This site asks a binder to handle charge and grease side by side. Its helices present lysine, arginine and acidic groups among methionine, leucine and aromatic rings, so covering a nonpolar patch risks burying a charge without a partner. The target is a DUF357 domain-containing protein from a Candidatus Aenigmatarchaeota archaeon, and the binder is an antibody Fv. All structures and effects on binding are computed estimates, untested by experiment.

Target sequence: MSTEEKLREEIKKWMKRLEEAVEKTRALNNKGGEFLANIKAYQSDSLHFYQKGDLIRSFEALIWAWAYLEIGKDIGILG

Starting binder: VH: QVQLQESGPGLVEPSGTLSLTCAVSGGSITSRDYFTWVRQTPGTGLEWIGEIDSDGKTNYNPSLKSRVTISVDKSKNQFSLKLSSVIAADTAAYYCARKSSDNYNADYWGQGTLVTVSS VL: DIQMTQSPSSLSASVGDRVSITCRASQNIYDNLNWYQQKPGKAPKLLINALGLLGSGVPSRVSGSGSGTDFTLTISSLQSEDFATYYCQQSNDDSTTFGQGTKVEIK

Predicted complex (target, then binder):
Amino acid sequence: MSTEEKLREEIKKWMKRLEEAVEKTRALNNKGGEFLANIKAYQSDSLHFYQKGDLIRSFEALIWAWAYLEIGKDIGILG
Amino acid sequence: QVQLQESGPGLVEPSGTLSLTCAVSGGSITSRDYFTWVRQTPGTGLEWIGEIDSDGKTNYNPSLKSRVTISVDKSKNQFSLKLSSVIAADTAAYYCARKSSDNYNADYWGQGTLVTVSS
Amino acid sequence: DIQMTQSPSSLSASVGDRVSITCRASQNIYDNLNWYQQKPGKAPKLLINALGLLGSGVPSRVSGSGSGTDFTLTISSLQSEDFATYYCQQSNDDSTTFGQGTKVEIK
Repeated sequence: MSTEEKLREEIKKWMKRLEEAVEKTRALNNKGGEFLANIKAYQSDSLHFYQKGDLIRSFEALIWAWAYLEIGKDIGILG
Repeated sequence: QVQLQESGPGLVEPSGTLSLTCAVSGGSITSRDYFTWVRQTPGTGLEWIGEIDSDGKTNYNPSLKSRVTISVDKSKNQFSLKLSSVIAADTAAYYCARKSSDNYNADYWGQGTLVTVSS
Repeated sequence: DIQMTQSPSSLSASVGDRVSITCRASQNIYDNLNWYQQKPGKAPKLLINALGLLGSGVPSRVSGSGSGTDFTLTISSLQSEDFATYYCQQSNDDSTTFGQGTKVEIK
């Protein structure tokens, strides 16, 4: 399996998991709401770049979305 | 709630320019929104015309590219379509659509507007 | 330019039927395929995106499968609100193409 094929599979897998996690997540304050909006924007970017074949930017956007989610939960602005 | 509304002349003379505007309401144009024009001809299916991002980068249907201009005006919360040198085959219902960064699993579409190319 | 071929062009079915619509791309589009539903006089509505996620308000009886060149939309138990025309759409790279549509009619 080529690096490109592996990357496509990883993006699809983690985007699906992210969608499930975001669906179960709520903002606990206004800053949490800003984090959720940014997470959703990065989800949109990831899909856009994936469809354009720009897998590097797609994966980058996916990582940022996950980071905002995990940090937001860790600092208590997302639940 | 975000809403889109197409406007423009419903009748265009052959060889003229079809010009439509899509007004966005219920929300601002954001840096990660993508805007699309699609048409549907009588008796045929949907045809993608082109897309533009909020920064003005465009992609056009290759079969229409020589005649199509799509633009965005953030200050007016609008985007537009111009199709030059129109012929009878350009008679169609024209739709504008927006993919919003707040829900990538949903598109926002206008109601569509019929444009007839006739003398 | 990527051609999208839908089959069938139309079908007749009853409420409760399982229906399937196929879409074939002229070249590999990986999984970059969306499905849309359109009712008369209305704008198209996104049913399934390229990641296989259902659009807003789309019931779980609607599903998509396939990758590469062959894709299928399935409605597991047809309901009265499902009588419509269905389109596949590829958006691989800078290219976007719709299939010609499949009309699902009441039998």

Binder residues are marked heavy or light and numbered sequentially along each chain. Each candidate is built on the incumbent, the best design so far, and compared with it.

## Heavy 104 and light 53

Would heavy Y104->F with light L53->F compromise the binder's modelled hold? Unlikely; the predicted hold tightens greatly, and this candidate becomes the incumbent.

In CDR-H3, heavy F104 gives up the tyrosine's hydrogen bond to target E19 but still lies against it, keeps target Q43, S44 and L47, and adds M15. In CDR-L2, light F53 extends beyond target E19 to M15 and K16. Both rings plausibly benefit from covering methionine and the carbon stems of charged side chains, though their contributions cannot be separated.

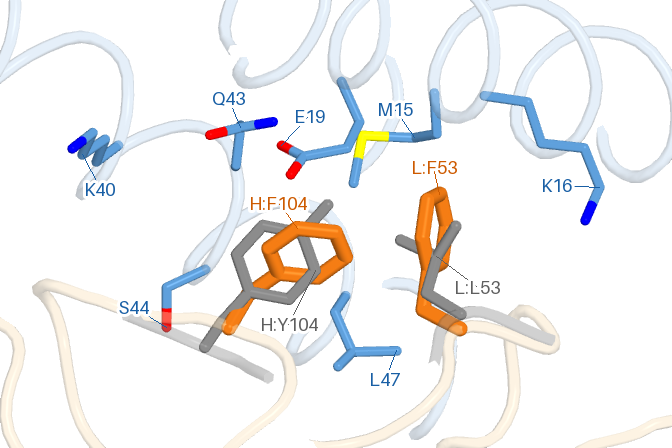
Heavy Y104->F and light L53->F near target M15, K16, E19 and L47, with old side chains gray, new ones orange and target residues blue. Only one of the repeated predictions is pictured each time, with dashes for its possible hydrogen bonds; a bond that most other predictions lack is treated as absent in the text.

## Heavy 32 and light 31

Is heavy R32->L with light D31->F worth synthesizing for tighter predicted binding? No, it is expected to bind far worse.

Heavy R32, in CDR-H1, forms a salt bridge with target D45 and a hydrogen bond to N38. Light D31, in CDR-L1, pairs with target K12 and hydrogen-bonds to Y50. Nonpolar replacements can supply none of these bonds, which may be why the candidate cannot be placed reliably on the target.

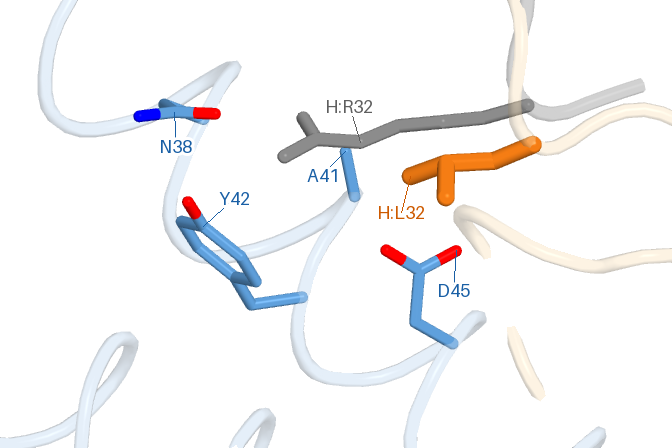
Heavy R32->L, overlaid on the earlier pose, with target N38, A41, Y42 and D45.

## Heavy 100 and light 30

So if I introduce heavy S100->I and light Y30->D, does computed binding go down? Yes, it is predicted to drop sharply.

The incumbent has a backbone hydrogen bond between heavy S100, in CDR-H3, and target S44, while light Y30 in CDR-L1 rests against target R8. The candidate's placement is too uncertain to read contacts from. Crowding by isoleucine or loss of the ring could be responsible.

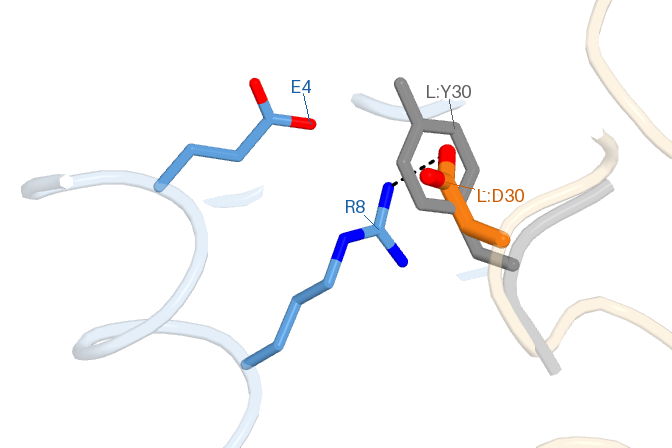
Light Y30->D beside target E4 and R8.

## Heavy 100 alone

Suppose I claim that heavy S100->E makes a better predicted binder than the incumbent. Do you agree? I disagree; it is predicted to bind far worse.

The backbone hydrogen bond to target S44 disappears, and glutamate only grazes that residue. Together with the isoleucine candidate, this suggests that the loop needs a small side chain here to approach the helix.

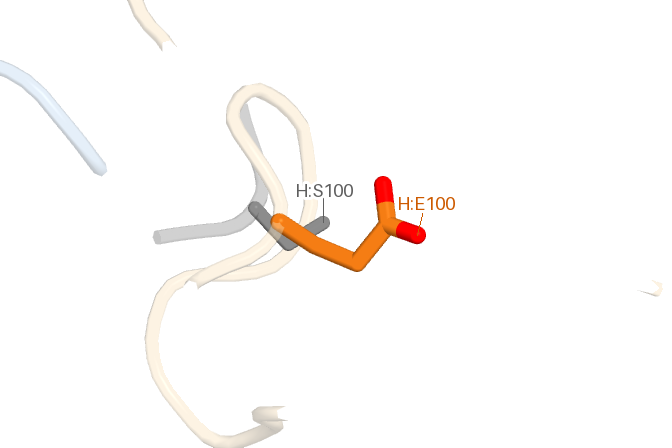
Heavy S100->E, with no target residue near enough to draw.

## Heavy 105 and light 93

Would heavy N105->L with light D93->P be expected to loosen the grip? Probably not; the modelled grip tightens, and both mutations carry forward.

Heavy 105, in CDR-H3, goes from no consistent contact to brushing target E19. In CDR-L3, light P93 trades backbone hydrogen bonds to target Q51 and K52 for a resting contact with K52. Light D94 loses its salt bridge to that lysine, but light D31 gains one to target R8, and light Y30 reaches target E4. Proline may stiffen the loop usefully, though neither mutation is isolated.

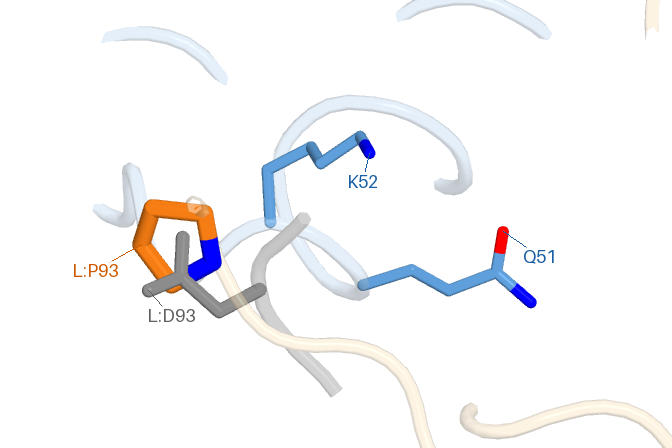
Light D93->P beside target Q51 and K52.

## Heavy 104 and light 93

Is heavy F104->Y with light P93->E worth making for higher predicted affinity? Probably not; computed binding is about the same, so the incumbent stays.

Tyrosine covers the same target residues as phenylalanine, suggesting that either ring fits. Light E93 recovers the backbone bonds to target Q51 and K52. Meanwhile, heavy K99 and heavy S100 lose their hydrogen bonds to target Q51 and S44, so gains and losses may cancel.

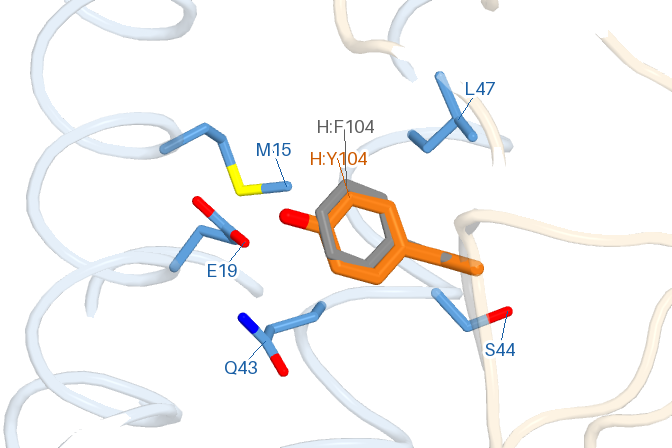
Heavy F104->Y among target M15, E19, Q43, S44 and L47.

## Heavy 104 and light 51

If I introduce heavy F104->L and light L51->V, does modelled binding fall? Yes, it is expected to fall steeply.

Heavy F104 and light L51, in CDR-L2, both cover target M15 and L47, with the leucine also meeting target K12 and Y50. Shrinking both may leave this shared patch poorly filled, but the model finds no dependable arrangement in which to check.

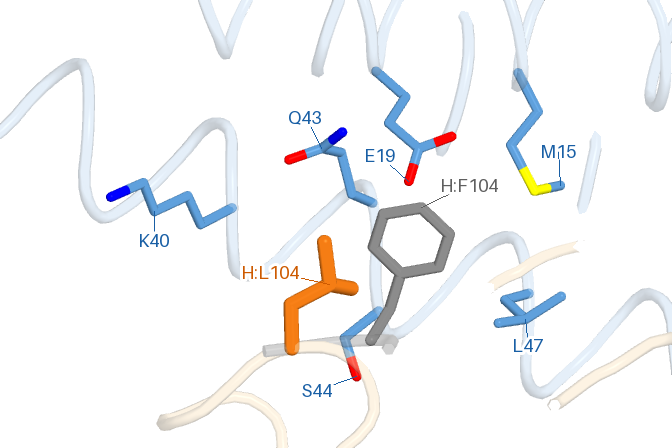
Heavy F104->L near target M15, E19, Q43, S44 and L47.

## Heavy 34 alone

Would you agree that heavy Y34->K beats the incumbent? No, its predicted binding is far weaker.

The CDR-H1 tyrosine lies against target H48, whereas lysine finds no lasting partner. The binder settles differently, gaining contact between heavy D102 and target K40 but losing the salt bridge from heavy E51 to target K52 and the bond from heavy R32 to target N38. A flexible cation seems a poor substitute for a ring beside histidine.

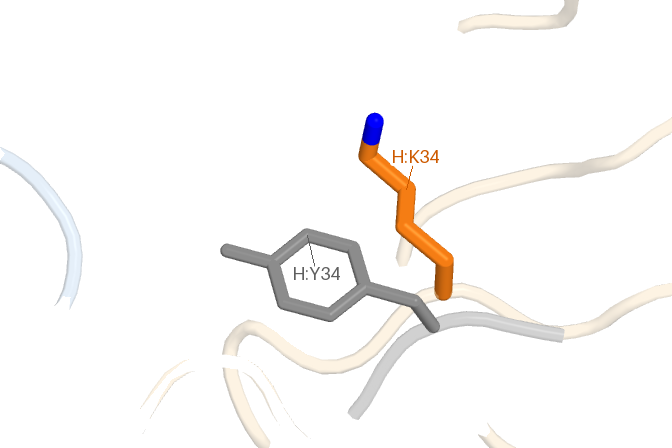
Heavy Y34->K, with the earlier binder overlaid on the new pose and no target residue near enough to draw.

## Heavy 34 and heavy 53

Would heavy Y34->H with heavy D53->N weaken the computed hold? Unlikely; it is predicted to stay about the same, and the incumbent remains.

Heavy H34 keeps the contact with target H48, consistent with another flat ring serving in place of tyrosine. Heavy 53, in CDR-H2, has no regular target partner as either aspartate or asparagine.

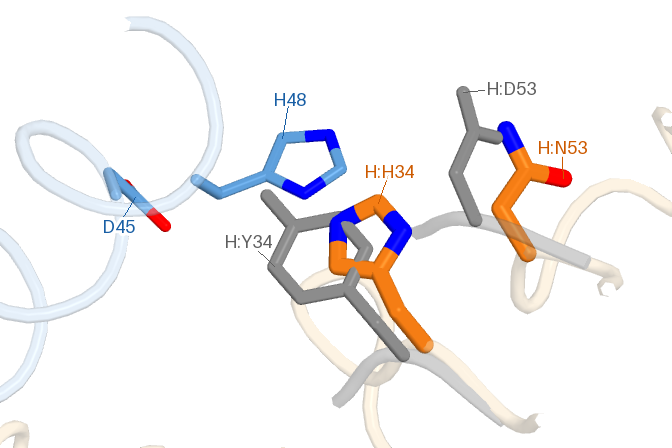
Heavy Y34->H and heavy D53->N with target D45 and H48.

## Light 31 and light 53

Should I synthesize light D31->E with light F53->S if I want a candidate expected to bind more tightly? No, it is predicted to bind much worse.

Light E31 keeps the salt bridge to target K12 but loses target R8 and Y50, so the same charge on a longer arm does not reproduce the network. Light S53 hydrogen-bonds to target E19 but no longer covers M15 or K16. Either loss could matter.

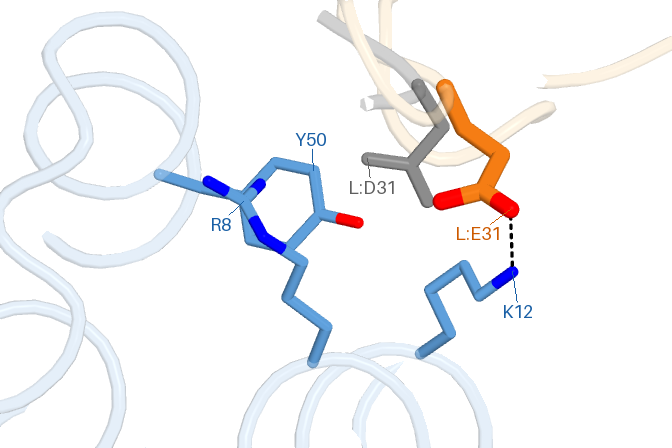
Light D31->E with target R8, K12 and Y50.

## Heavy 106

So does computed binding go down with heavy A106->L? Yes, by a wide margin in the prediction.

This CDR-H3 alanine makes no persistent contact with the target, yet the leucine candidate has no trustworthy bound position. The contacts do not explain this; the extra bulk might distort the loop.

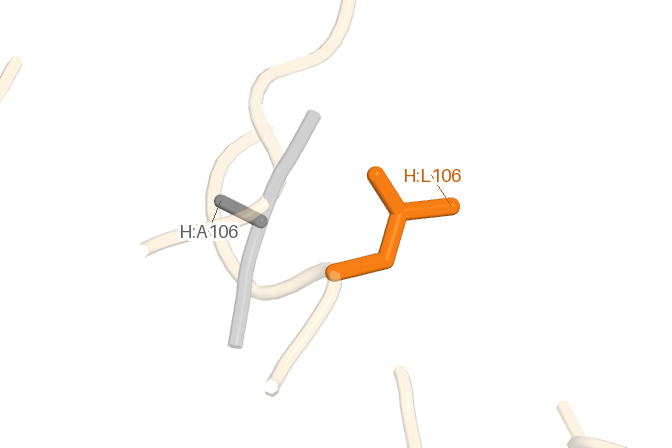
Heavy A106->L, with no target residue near enough to draw.

## Heavy 99

My claim is that heavy K99->E has stronger modelled binding than the incumbent. Is that fair? Yes, it is predicted to bind better, and it becomes the new incumbent.

In CDR-H3, lysine hydrogen-bonds to target Q51. Glutamate keeps that partner and also lies against target H48, forming a hydrogen bond there. A carboxylate can accept bonds from both amide and imidazole, which plausibly explains the gain. Nearby, light S91 replaces light P93 against target K52.

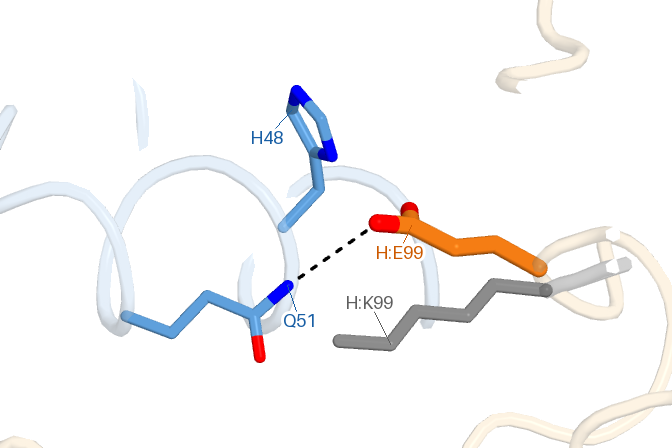
Heavy K99->E beside target H48 and Q51.

## Light 51 alone

Would light L51->V compromise the predicted hold? Yes, a severe loss is expected.

Leucine reaches target M15, L47 and Y50, while the shorter valine holds on to none of them. Heavy F104 also loses target L47, although light F53 picks it up. Leucine's reach appears essential, and this mutation could by itself account for the earlier result with heavy F104->L.

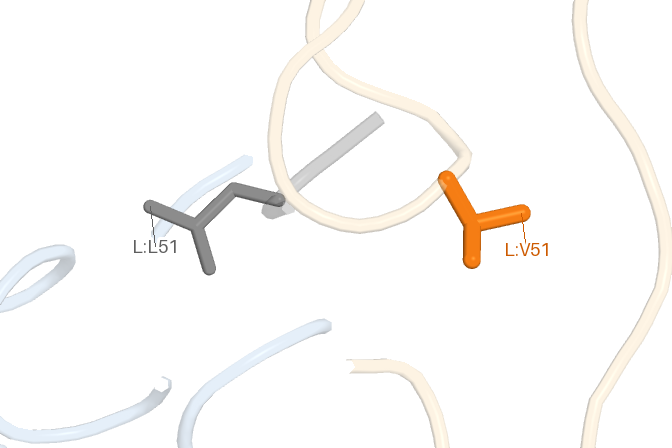
Light L51->V, with the earlier binder overlaid on the new pose and no target residue near enough to draw.

## Heavy 34 and heavy 99

Is heavy Y34->L with heavy E99->D worth making for a tighter modelled complex? No, it is predicted to bind worse.

Heavy L34 still meets target H48, but heavy D99 only skims it and loses the hydrogen bonds to target H48 and Q51. New backbone bonds from heavy S101 and F104 to target S44 apparently do not compensate. Aspartate may be too short, though the missing ring could also contribute.

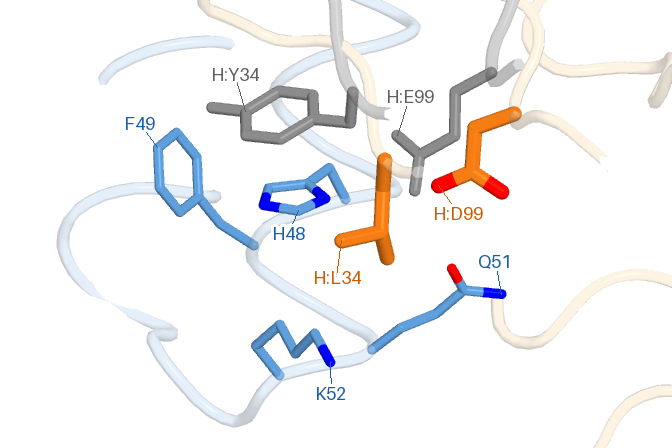
Heavy E99->D and heavy Y34->L near target H48, F49, Q51 and K52.

## Heavy 32 and light 53

If I introduce heavy R32->D and light F53->L, is binding expected to drop? Yes, the computed binding drops.

Heavy D32 puts a negative charge beside target D45, where arginine makes a salt bridge, and gives up target N38, A41 and Y42. Light L53 retains target K16 but loses M15 and E19. Repulsion and reduced coverage are both plausible causes.

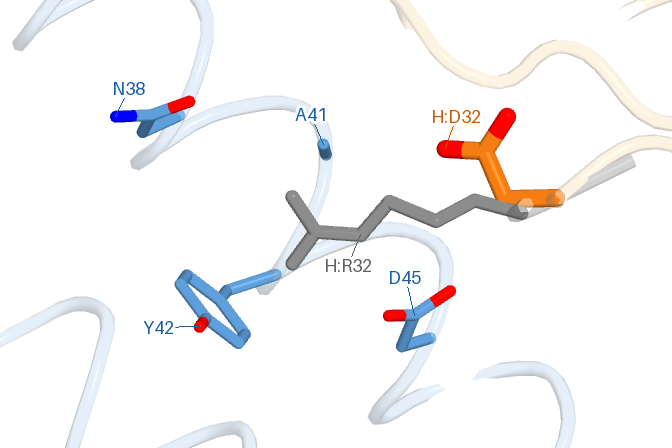
Heavy R32->D with target N38, A41, Y42 and D45.

## Light 49

Do you agree that light N49->L improves on the incumbent? I disagree; it is expected to bind worse.

This framework position touches target L47 as either residue, so leucine gains no new partner. Light L51 adds contacts with target K12 and K16, but light D31 and light N32 both lose their bonds to target R8. The cost seems to arise indirectly, in CDR-L1.

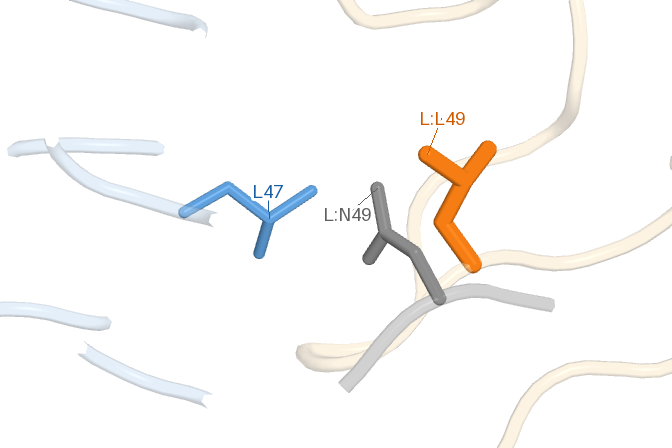
Light N49->L beside target L47.

## What the target wants

The best design carries heavy K99->E, Y104->F and N105->L, with light L53->F and D93->P. It is predicted to bind far better than the start, through a confidently modelled interface.

Final binder: VH: QVQLQESGPGLVEPSGTLSLTCAVSGGSITSRDYFTWVRQTPGTGLEWIGEIDSDGKTNYNPSLKSRVTISVDKSKNQFSLKLSSVIAADTAAYYCARESSDNFLADYWGQGTLVTVSS VL: DIQMTQSPSSLSASVGDRVSITCRASQNIYDNLNWYQQKPGKAPKLLINALGFLGSGVPSRVSGSGSGTDFTLTISSLQSEDFATYYCQQSNPDSTTFGQGTKVEIK

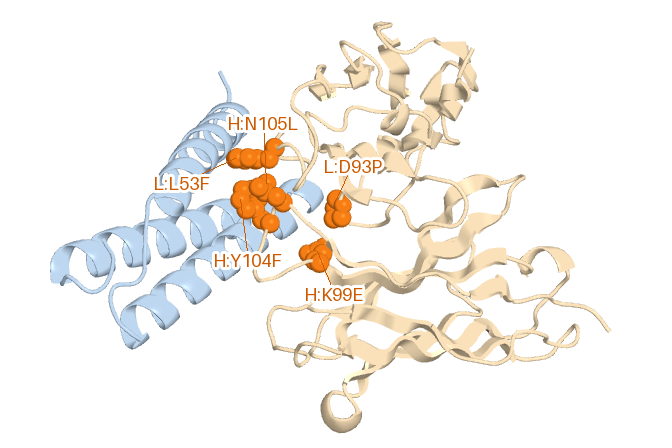
The final complex, with the target pale blue, the binder pale orange and side chains that differ from the start as orange spheres.

The predictions favor full coverage of the patch around target M15 and L47, using aromatic rings at heavy 104 and light 53 and leucine at light 51. Around it, they favor matched polar partners: heavy R32 for target D45 and N38, heavy E51 for target K52, light D31 for target R8, K12 and Y50, and heavy E99 for target H48 and Q51. Tyrosine or histidine suits heavy 34 against target H48, and light Y30 lies along target E4 and R8.

They argue against enlarging heavy S100 or A106, shortening light L51, or placing lysine at heavy 34 or leucine at light 49. Less certainly, because these mutations come in pairs, they also discourage an acid facing target D45 and changes to the length of light D31 or heavy E99.